User: The target is a phage head-tail adaptor, with this sequence: MPLIQTGNLNQRIKFVRDTTVKDEDGQVVPTSTTILTCWASVQTQRLNDIKTSIGTALEGTLTFIIRYQQKSELTNDMKVRWNGKTFEIITITKGEFAKDFTTIIAKEVSK

The starting design is a 67-residue minibinder: MSEAERLQRRLKSLPKKEAIRAFLVFQAGVQALEFASGGEESLSKSEFSRIKNRAGRETLRELARNQ

In silico complex, binder last:
Amino acid sequence: MPLIQTGNLNQRIKFVRDTTVKDEDGQVVPTSTTILTCWASVQTQRLNDIKTSIGTALEGTLTFIIRYQQKSELTNDMKVRWNGKTFEIITITKGEFAKDFTTIIAKEVSK
Amino acid sequence: MSEAERLQRRLKSLPKKEAIRAFLVFQAGVQALEFASGGEESLSKSEFSRIKNRAGRETLRELARNQ
């Protein structure tokens, strides 16, 4: 049996940035640019032992764990695309918890 | 008092939006440290407690930076 750790980053996600540009007529046109595509672990919220009232406010949030070393810098103005859904980034924490990993907390955009 | 307990007290003193953000950072830290350690099922109770305290410490540092 292979080691379980080998498959832990098993989800494909994209970081995108929505911007605008002006076309030849001066009109503002929305543009979505993919900044980074990478492997991630996608984790649901599990810890309720600190505060129960906070638990209801966590609905729709996920944690994305990726490797620390990436080709592009990630910023809070980006969104995450995963499983056909788009998530707004709440915070990015690089390396302080686990040196080899970055965590991205994000909430699904609802229609 | 452990860092996780210090964080718990600090969350009670914060406005709700700040408390939610801090808790999310804390939970992400626990999840990252569990992941780096080979997953939840590979951890003893004492190892998990150390992970929570480490996540608590970093979350308190993050709160201090965002004043």
């Amino acid at each position: 049996m292979p080691l379980i750790q080998t498959g832990n980053l098993n989800q494909r996600i994209k970081f995108v940035r929505d911007t605008t540009v002006k076309d030849e007529d001066g009109q503002v046109v929305p543009t979505s640019t993919t900044i980074l595509t990478c492997w991630a672990s996608v984790q649901t919220q599990r810890l309720n032992d600190i505060k129960t009232s906070i638990g209801t406010a966590l609905e729709g949030t996920l944690t994305f764990i990726i490797r620390y070393q990436q080709k592009s810098e990630l910023t809070n103005d980006m969104k995450v695309r995963w499983n056909g859904k788009t998530f707004e980034i709440i915070t990015i924490t690089k390396g302080e918890f686990a040196k080899d990993f970055t965590t991205i907390i994000a909430k699904e955009v609802s229609k | 008092m452990s860092e996780a307990e210090r964080l718990q007290r600090r969350l009670k003193s914060l406005p709700k939006k700040e408390a939610i953000r801090a808790f999310l950072v804390f939970q992400a830290g626990v999840q990252a440290l569990e992941f780096a350690s080979g997953g939840e099922e590979s951890l003893s109770k004492s190892e998990f407690s150390r992970i929570k305290n480490r996540a608590g410490r970093e979350t308190l540092r993050e709160l201090a930076r965002n004043q």

What is the site like?

Reply: The target offers strands bearing Ile65, Phe101 and Ile105, a nonpolar patch around Ile54 and Leu58, and loops carrying Arg46, Glu96 and Phe97. The binder's second helix makes most of the contacts. All structures and binding effects here are computed rather than measured.

User: What does the binder mutation Lys52Arg do?

Reply: Lys52, in helix 3, forms a salt bridge with target Asp49. Predicted binding is about the same, so the starting design remains the incumbent, the best so far. Arginine keeps both the charge and the bridge.

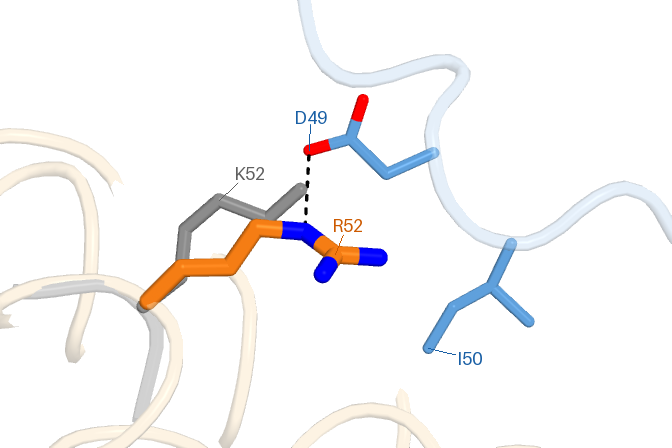
Lys52Arg beside target Asp49 and Ile50, with the old side chain gray, the new one orange and target residues blue. Here and below, any dashes link polar atoms that lie close in one sampled model; the discussion ignores those that don't recur across predictions.

User: And Val30Ile, in helix 2?

Reply: Val30 rests against target Leu47. Predicted binding is essentially unchanged. Isoleucine finds no steady partner and some contacts elsewhere lapse, suggesting these are dispensable.

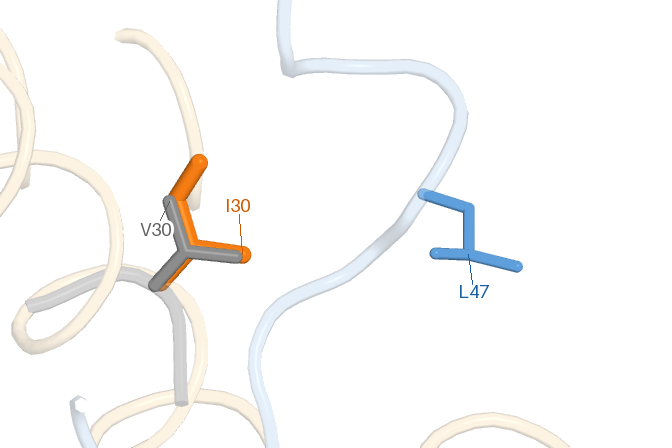
Val30Ile beside target Leu47.

User: What about Phe23Tyr?

Reply: Phe23, in helix 2, touches target Leu47, Ile50, Ile54 and Leu58. The variant is predicted to bind similarly. Tyrosine keeps all but Leu47, so the patch seems to accept either ring.

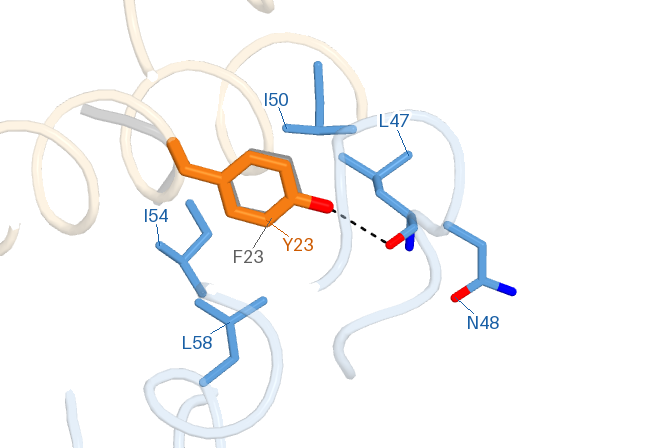
Phe23Tyr with target Leu47, Ile50, Ile54 and Leu58.

User: How does Gln8Tyr fare?

Reply: Gln8, in helix 1, leans on target Ile50. Predicted binding hardly moves. Tyrosine touches the same residue, while binder Phe26 loses its contact there.

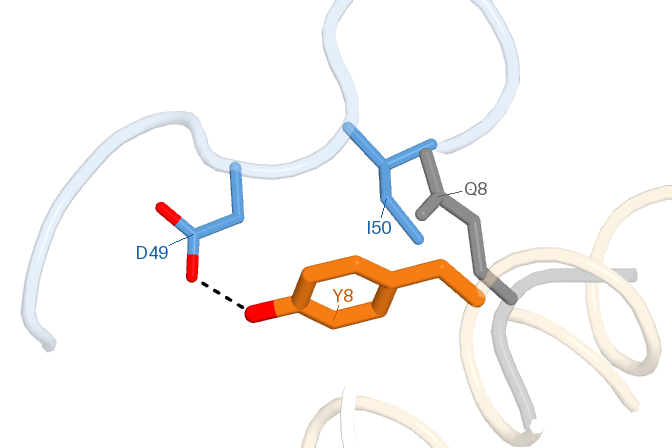
Gln8Tyr near target Asp49 and Ile50.

User: What happens with Ala28Leu?

Reply: Ala28, in helix 2, sits against target Ile105. The variant is predicted to bind worse. It cannot be placed reliably on the target, so its contacts are unknown. Leucine may be too bulky where the helix lies close to the strands.

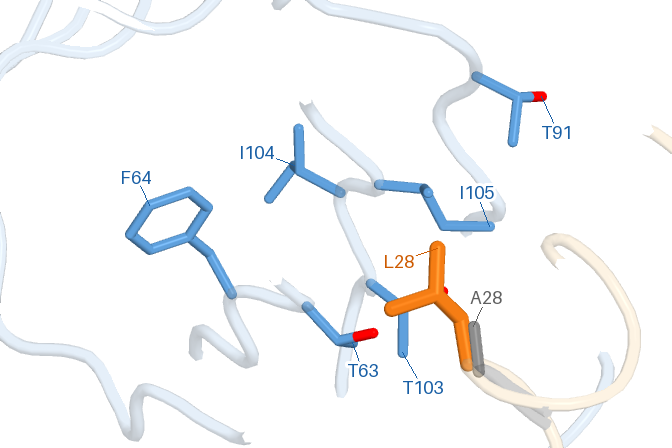
Ala28Leu laid onto the incumbent's pose, near target Thr63, Thr103 and Ile105.

User: And Phe35Lys?

Reply: Phe35, in helix 2, nestles among target Asn8, Leu9, Ser41, Ile65 and Phe101. Predicted binding is greatly reduced. No trustworthy binding arrangement emerges, plausibly because burying a charge in this partly nonpolar pocket is costly.

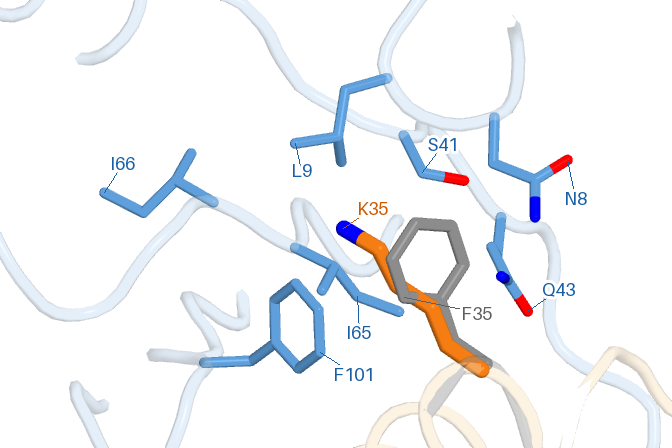
Phe35Lys laid onto the incumbent's pose, near target Leu9, Ile65 and Phe101.

User: What does Glu62Arg do?

Reply: Glu62, in helix 3, has no lasting contact with the target. The variant is predicted to bind better and becomes the incumbent. Arginine forms a hydrogen bond to target Thr91 and a salt bridge with target Glu96. Reversing the charge probably suits this acidic neighbor.

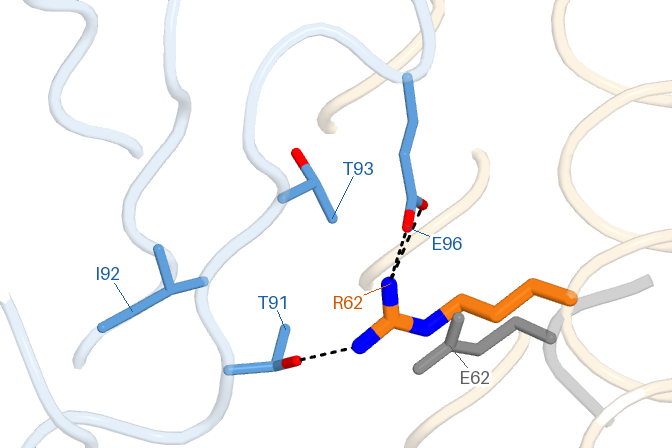
Glu62Arg with target Thr91 and Glu96.

User: With Arg62 carried forward, what about Glu58Ile?

Reply: Glu58, a turn away, lies against target Phe97. Predicted binding is improved, and the incumbent now carries both mutations. Isoleucine touches target Glu96 and Phe97, although binder Arg62 loses its hydrogen bond. The gain likely comes from removing a negative charge near Glu96 and offering the ring a nonpolar surface.

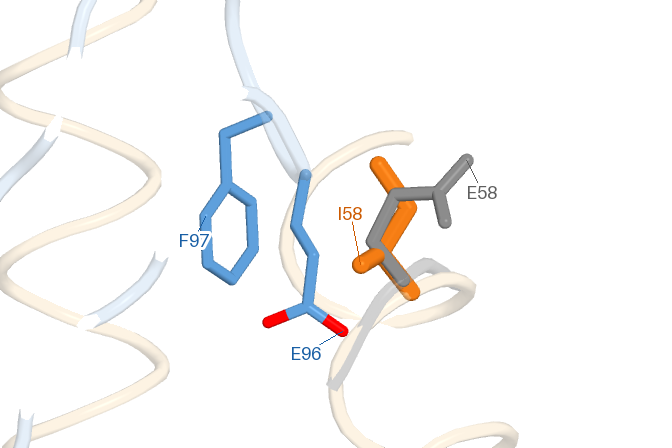
Glu58Ile beside target Glu96 and Phe97.

User: How does the round with Phe35Tyr go?

Reply: Phe35 occupies its pocket, now also touching target Gly7. Predicted binding is reduced. Tyrosine keeps most contacts and adds hydrogen bonds to the backbone of target Asn8 and Leu9. These may not repay the cost of fitting in a hydroxyl and stripping away its water.

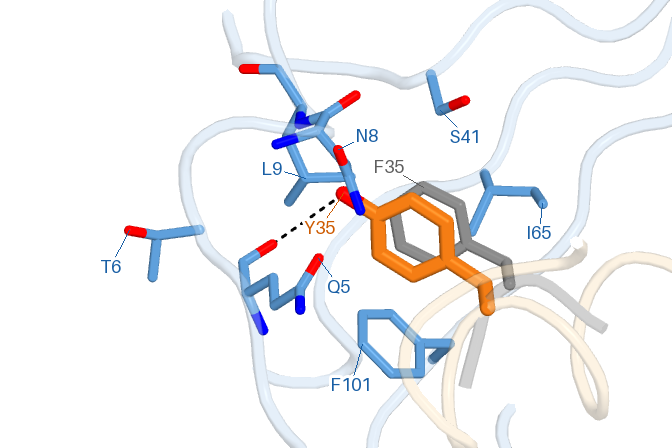
Phe35Tyr among target Asn8, Leu9, Ile65 and Phe101.

User: And Lys52Tyr?

Reply: Lys52 still pairs with target Asp49. There is no appreciable change in predicted binding. Tyrosine only grazes the aspartate, so the salt bridge apparently contributes little.

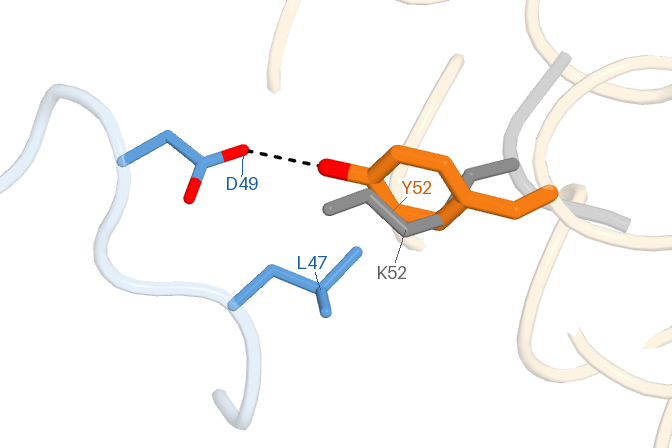
Lys52Tyr near target Leu47 and Asp49.

User: What about Ile20Met?

Reply: Ile20, in helix 2, meets target Ile54 and Ala57. The variant is predicted to bind about as well as the incumbent. Methionine trades Ala57 for target Leu58, seemingly an even exchange of nonpolar contacts.

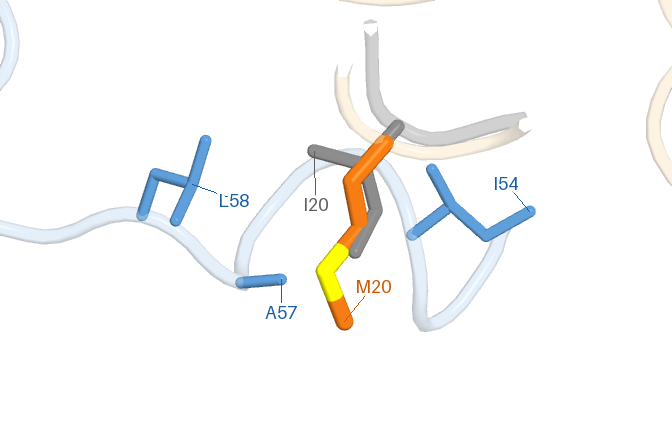
Ile20Met with target Ile54, Ala57 and Leu58.

User: What comes of Ala55Ile?

Reply: Ala55, in helix 3, touches target Phe97. Predicted binding stays level. Isoleucine meets the same ring, while contacts gained and lost elsewhere may cancel out.

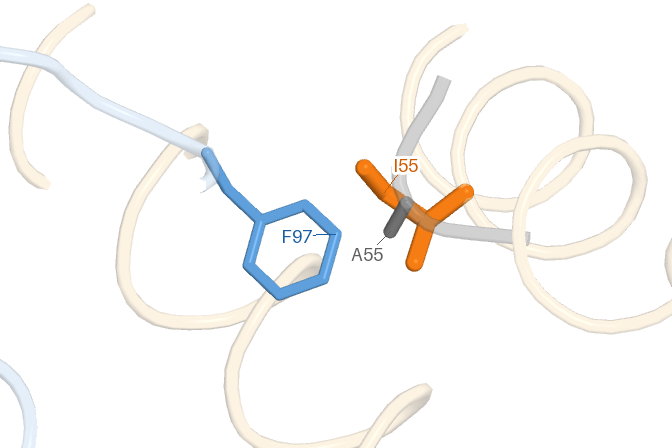
Ala55Ile beside target Phe97.

User: How about Leu24Lys?

Reply: Leu24, in helix 2, lies against target Leu58 and Ile105. This variant is predicted to bind worse. Lysine keeps only Leu58, and binder Ile20 loses target Ile54. A charged tip is probably a poor match for this greasy surface.

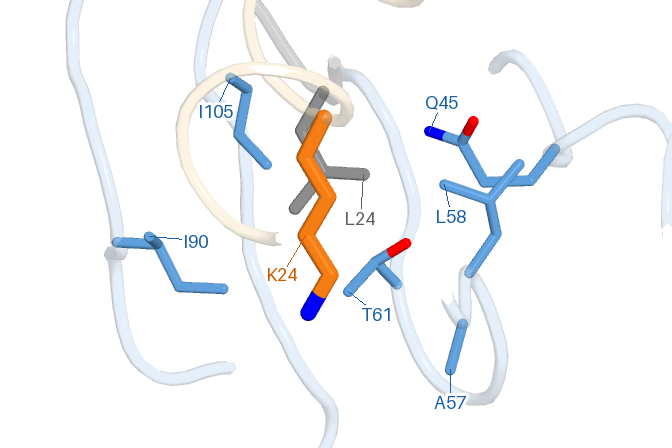
Leu24Lys near target Leu58, Ile90 and Ile105.

User: And Glu34Asn?

Reply: Glu34, in helix 2, forms a salt bridge with target Arg46. The mutation leaves predicted binding much as it is. Asparagine makes no stable contact, so this bridge also appears optional.

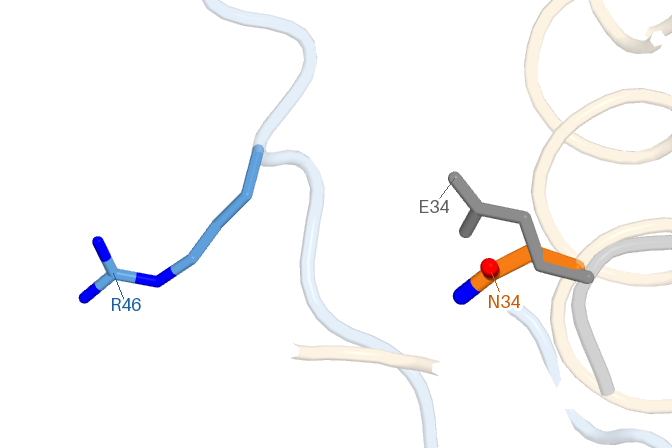
Glu34Asn beside target Arg46.

User: What does Gln27Arg do?

Reply: Gln27, in helix 2, touches target Gln45 and Leu47, with hydrogen bonds to Gln45 and the backbone of target Arg46 and Leu47. Predicted binding is effectively unchanged. Arginine stays against Gln45 and hydrogen-bonds to target Thr61, perhaps offsetting the lost bonds.

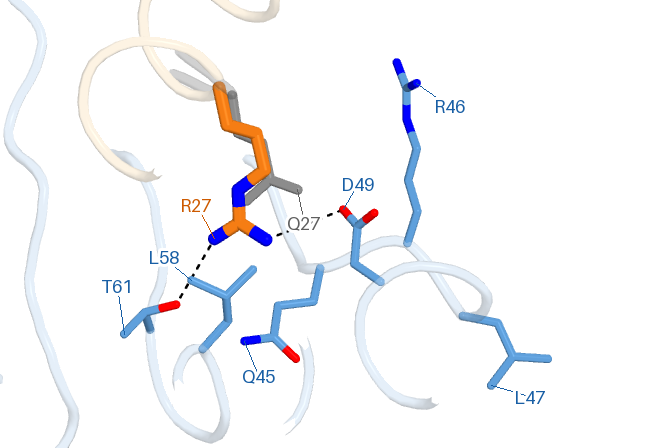
Gln27Arg with target Gln45, Arg46, Leu47 and Thr61.

User: What happens with Arg62Pro?

Reply: Arg62 pairs with target Glu96. With proline, predicted binding is reduced. That salt bridge disappears, as does the one from binder Arg65 to the same glutamate. Besides removing the charge, proline may distort helix 3, since it lacks the backbone hydrogen that helices rely on.

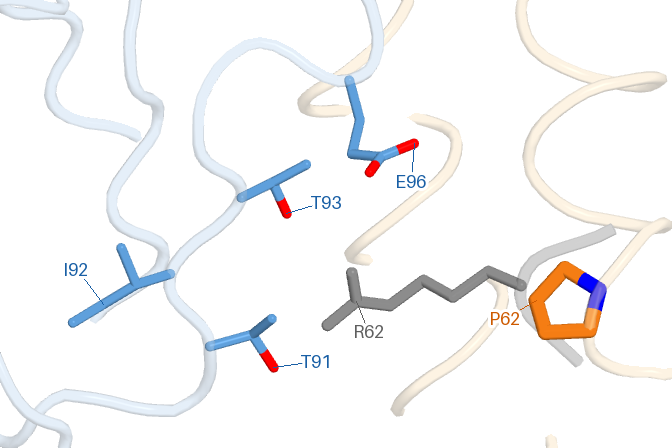
Arg62Pro near target Thr91 and Glu96.

User: And Phe35Leu?

Reply: Phe35 contacts target Gly7, Asn8, Leu9, Ser41, Ile65 and Phe101. The variant is predicted to bind better and becomes the incumbent. Leucine retains only Gly7, Ile65 and Phe101, so the contacts alone do not explain the gain. Taken with the lysine and tyrosine rounds, it suggests a pocket that prefers a compact, fully nonpolar side chain.

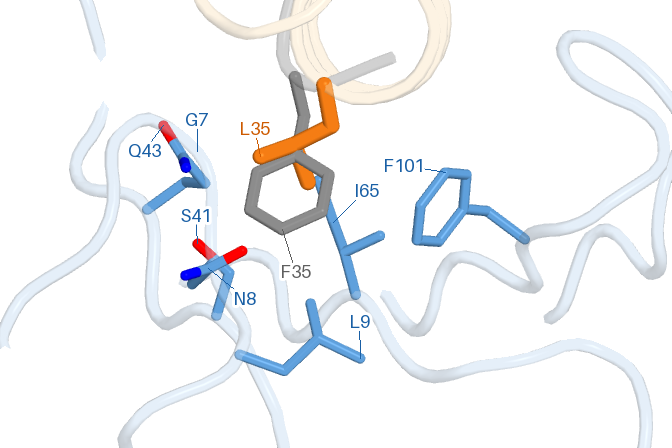
Phe35Leu among target Gly7, Ile65 and Phe101.

User: Which design is best overall?

Reply: The one carrying Phe35Leu, Glu58Ile and Glu62Arg, which is predicted to bind far better than the start and has a confidently modelled interface.

Its sequence is: MSEAERLQRRLKSLPKKEAIRAFLVFQAGVQALELASGGEESLSKSEFSRIKNRAGRITLRRLARNQ

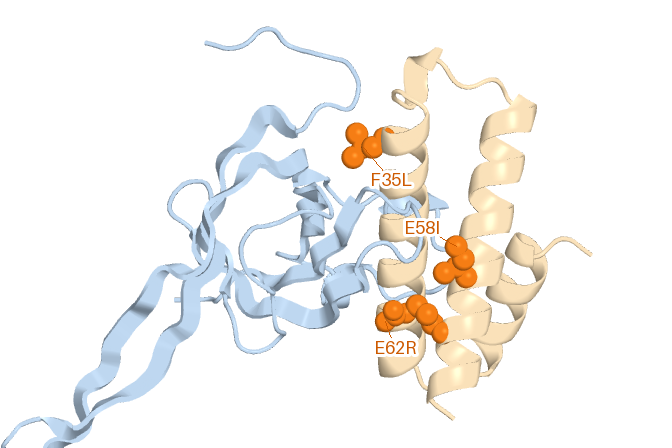
The final complex, with the target pale blue, the binder pale orange and the side chains that differ from the start as orange spheres.

User: What does this target want from a binder?

Reply: The predictions favor a nonpolar core on the binder's helix 2: leucine at 24 against target Leu58 and Ile105, a small residue at 28 over the strands, and leucine at 35 beside target Ile65 and Phe101. On helix 3, they favor a nonpolar residue at 58 against target Phe97 and arginine at 62 facing target Glu96.

Binder positions 8, 20, 23, 27, 30, 34, 52 and 55 tolerate the substitutions tried, without predicted gain. The predictions argue against lysine at 24 or 35, tyrosine at 35, bulk at 28, proline at 62, and acidic side chains near target Glu96.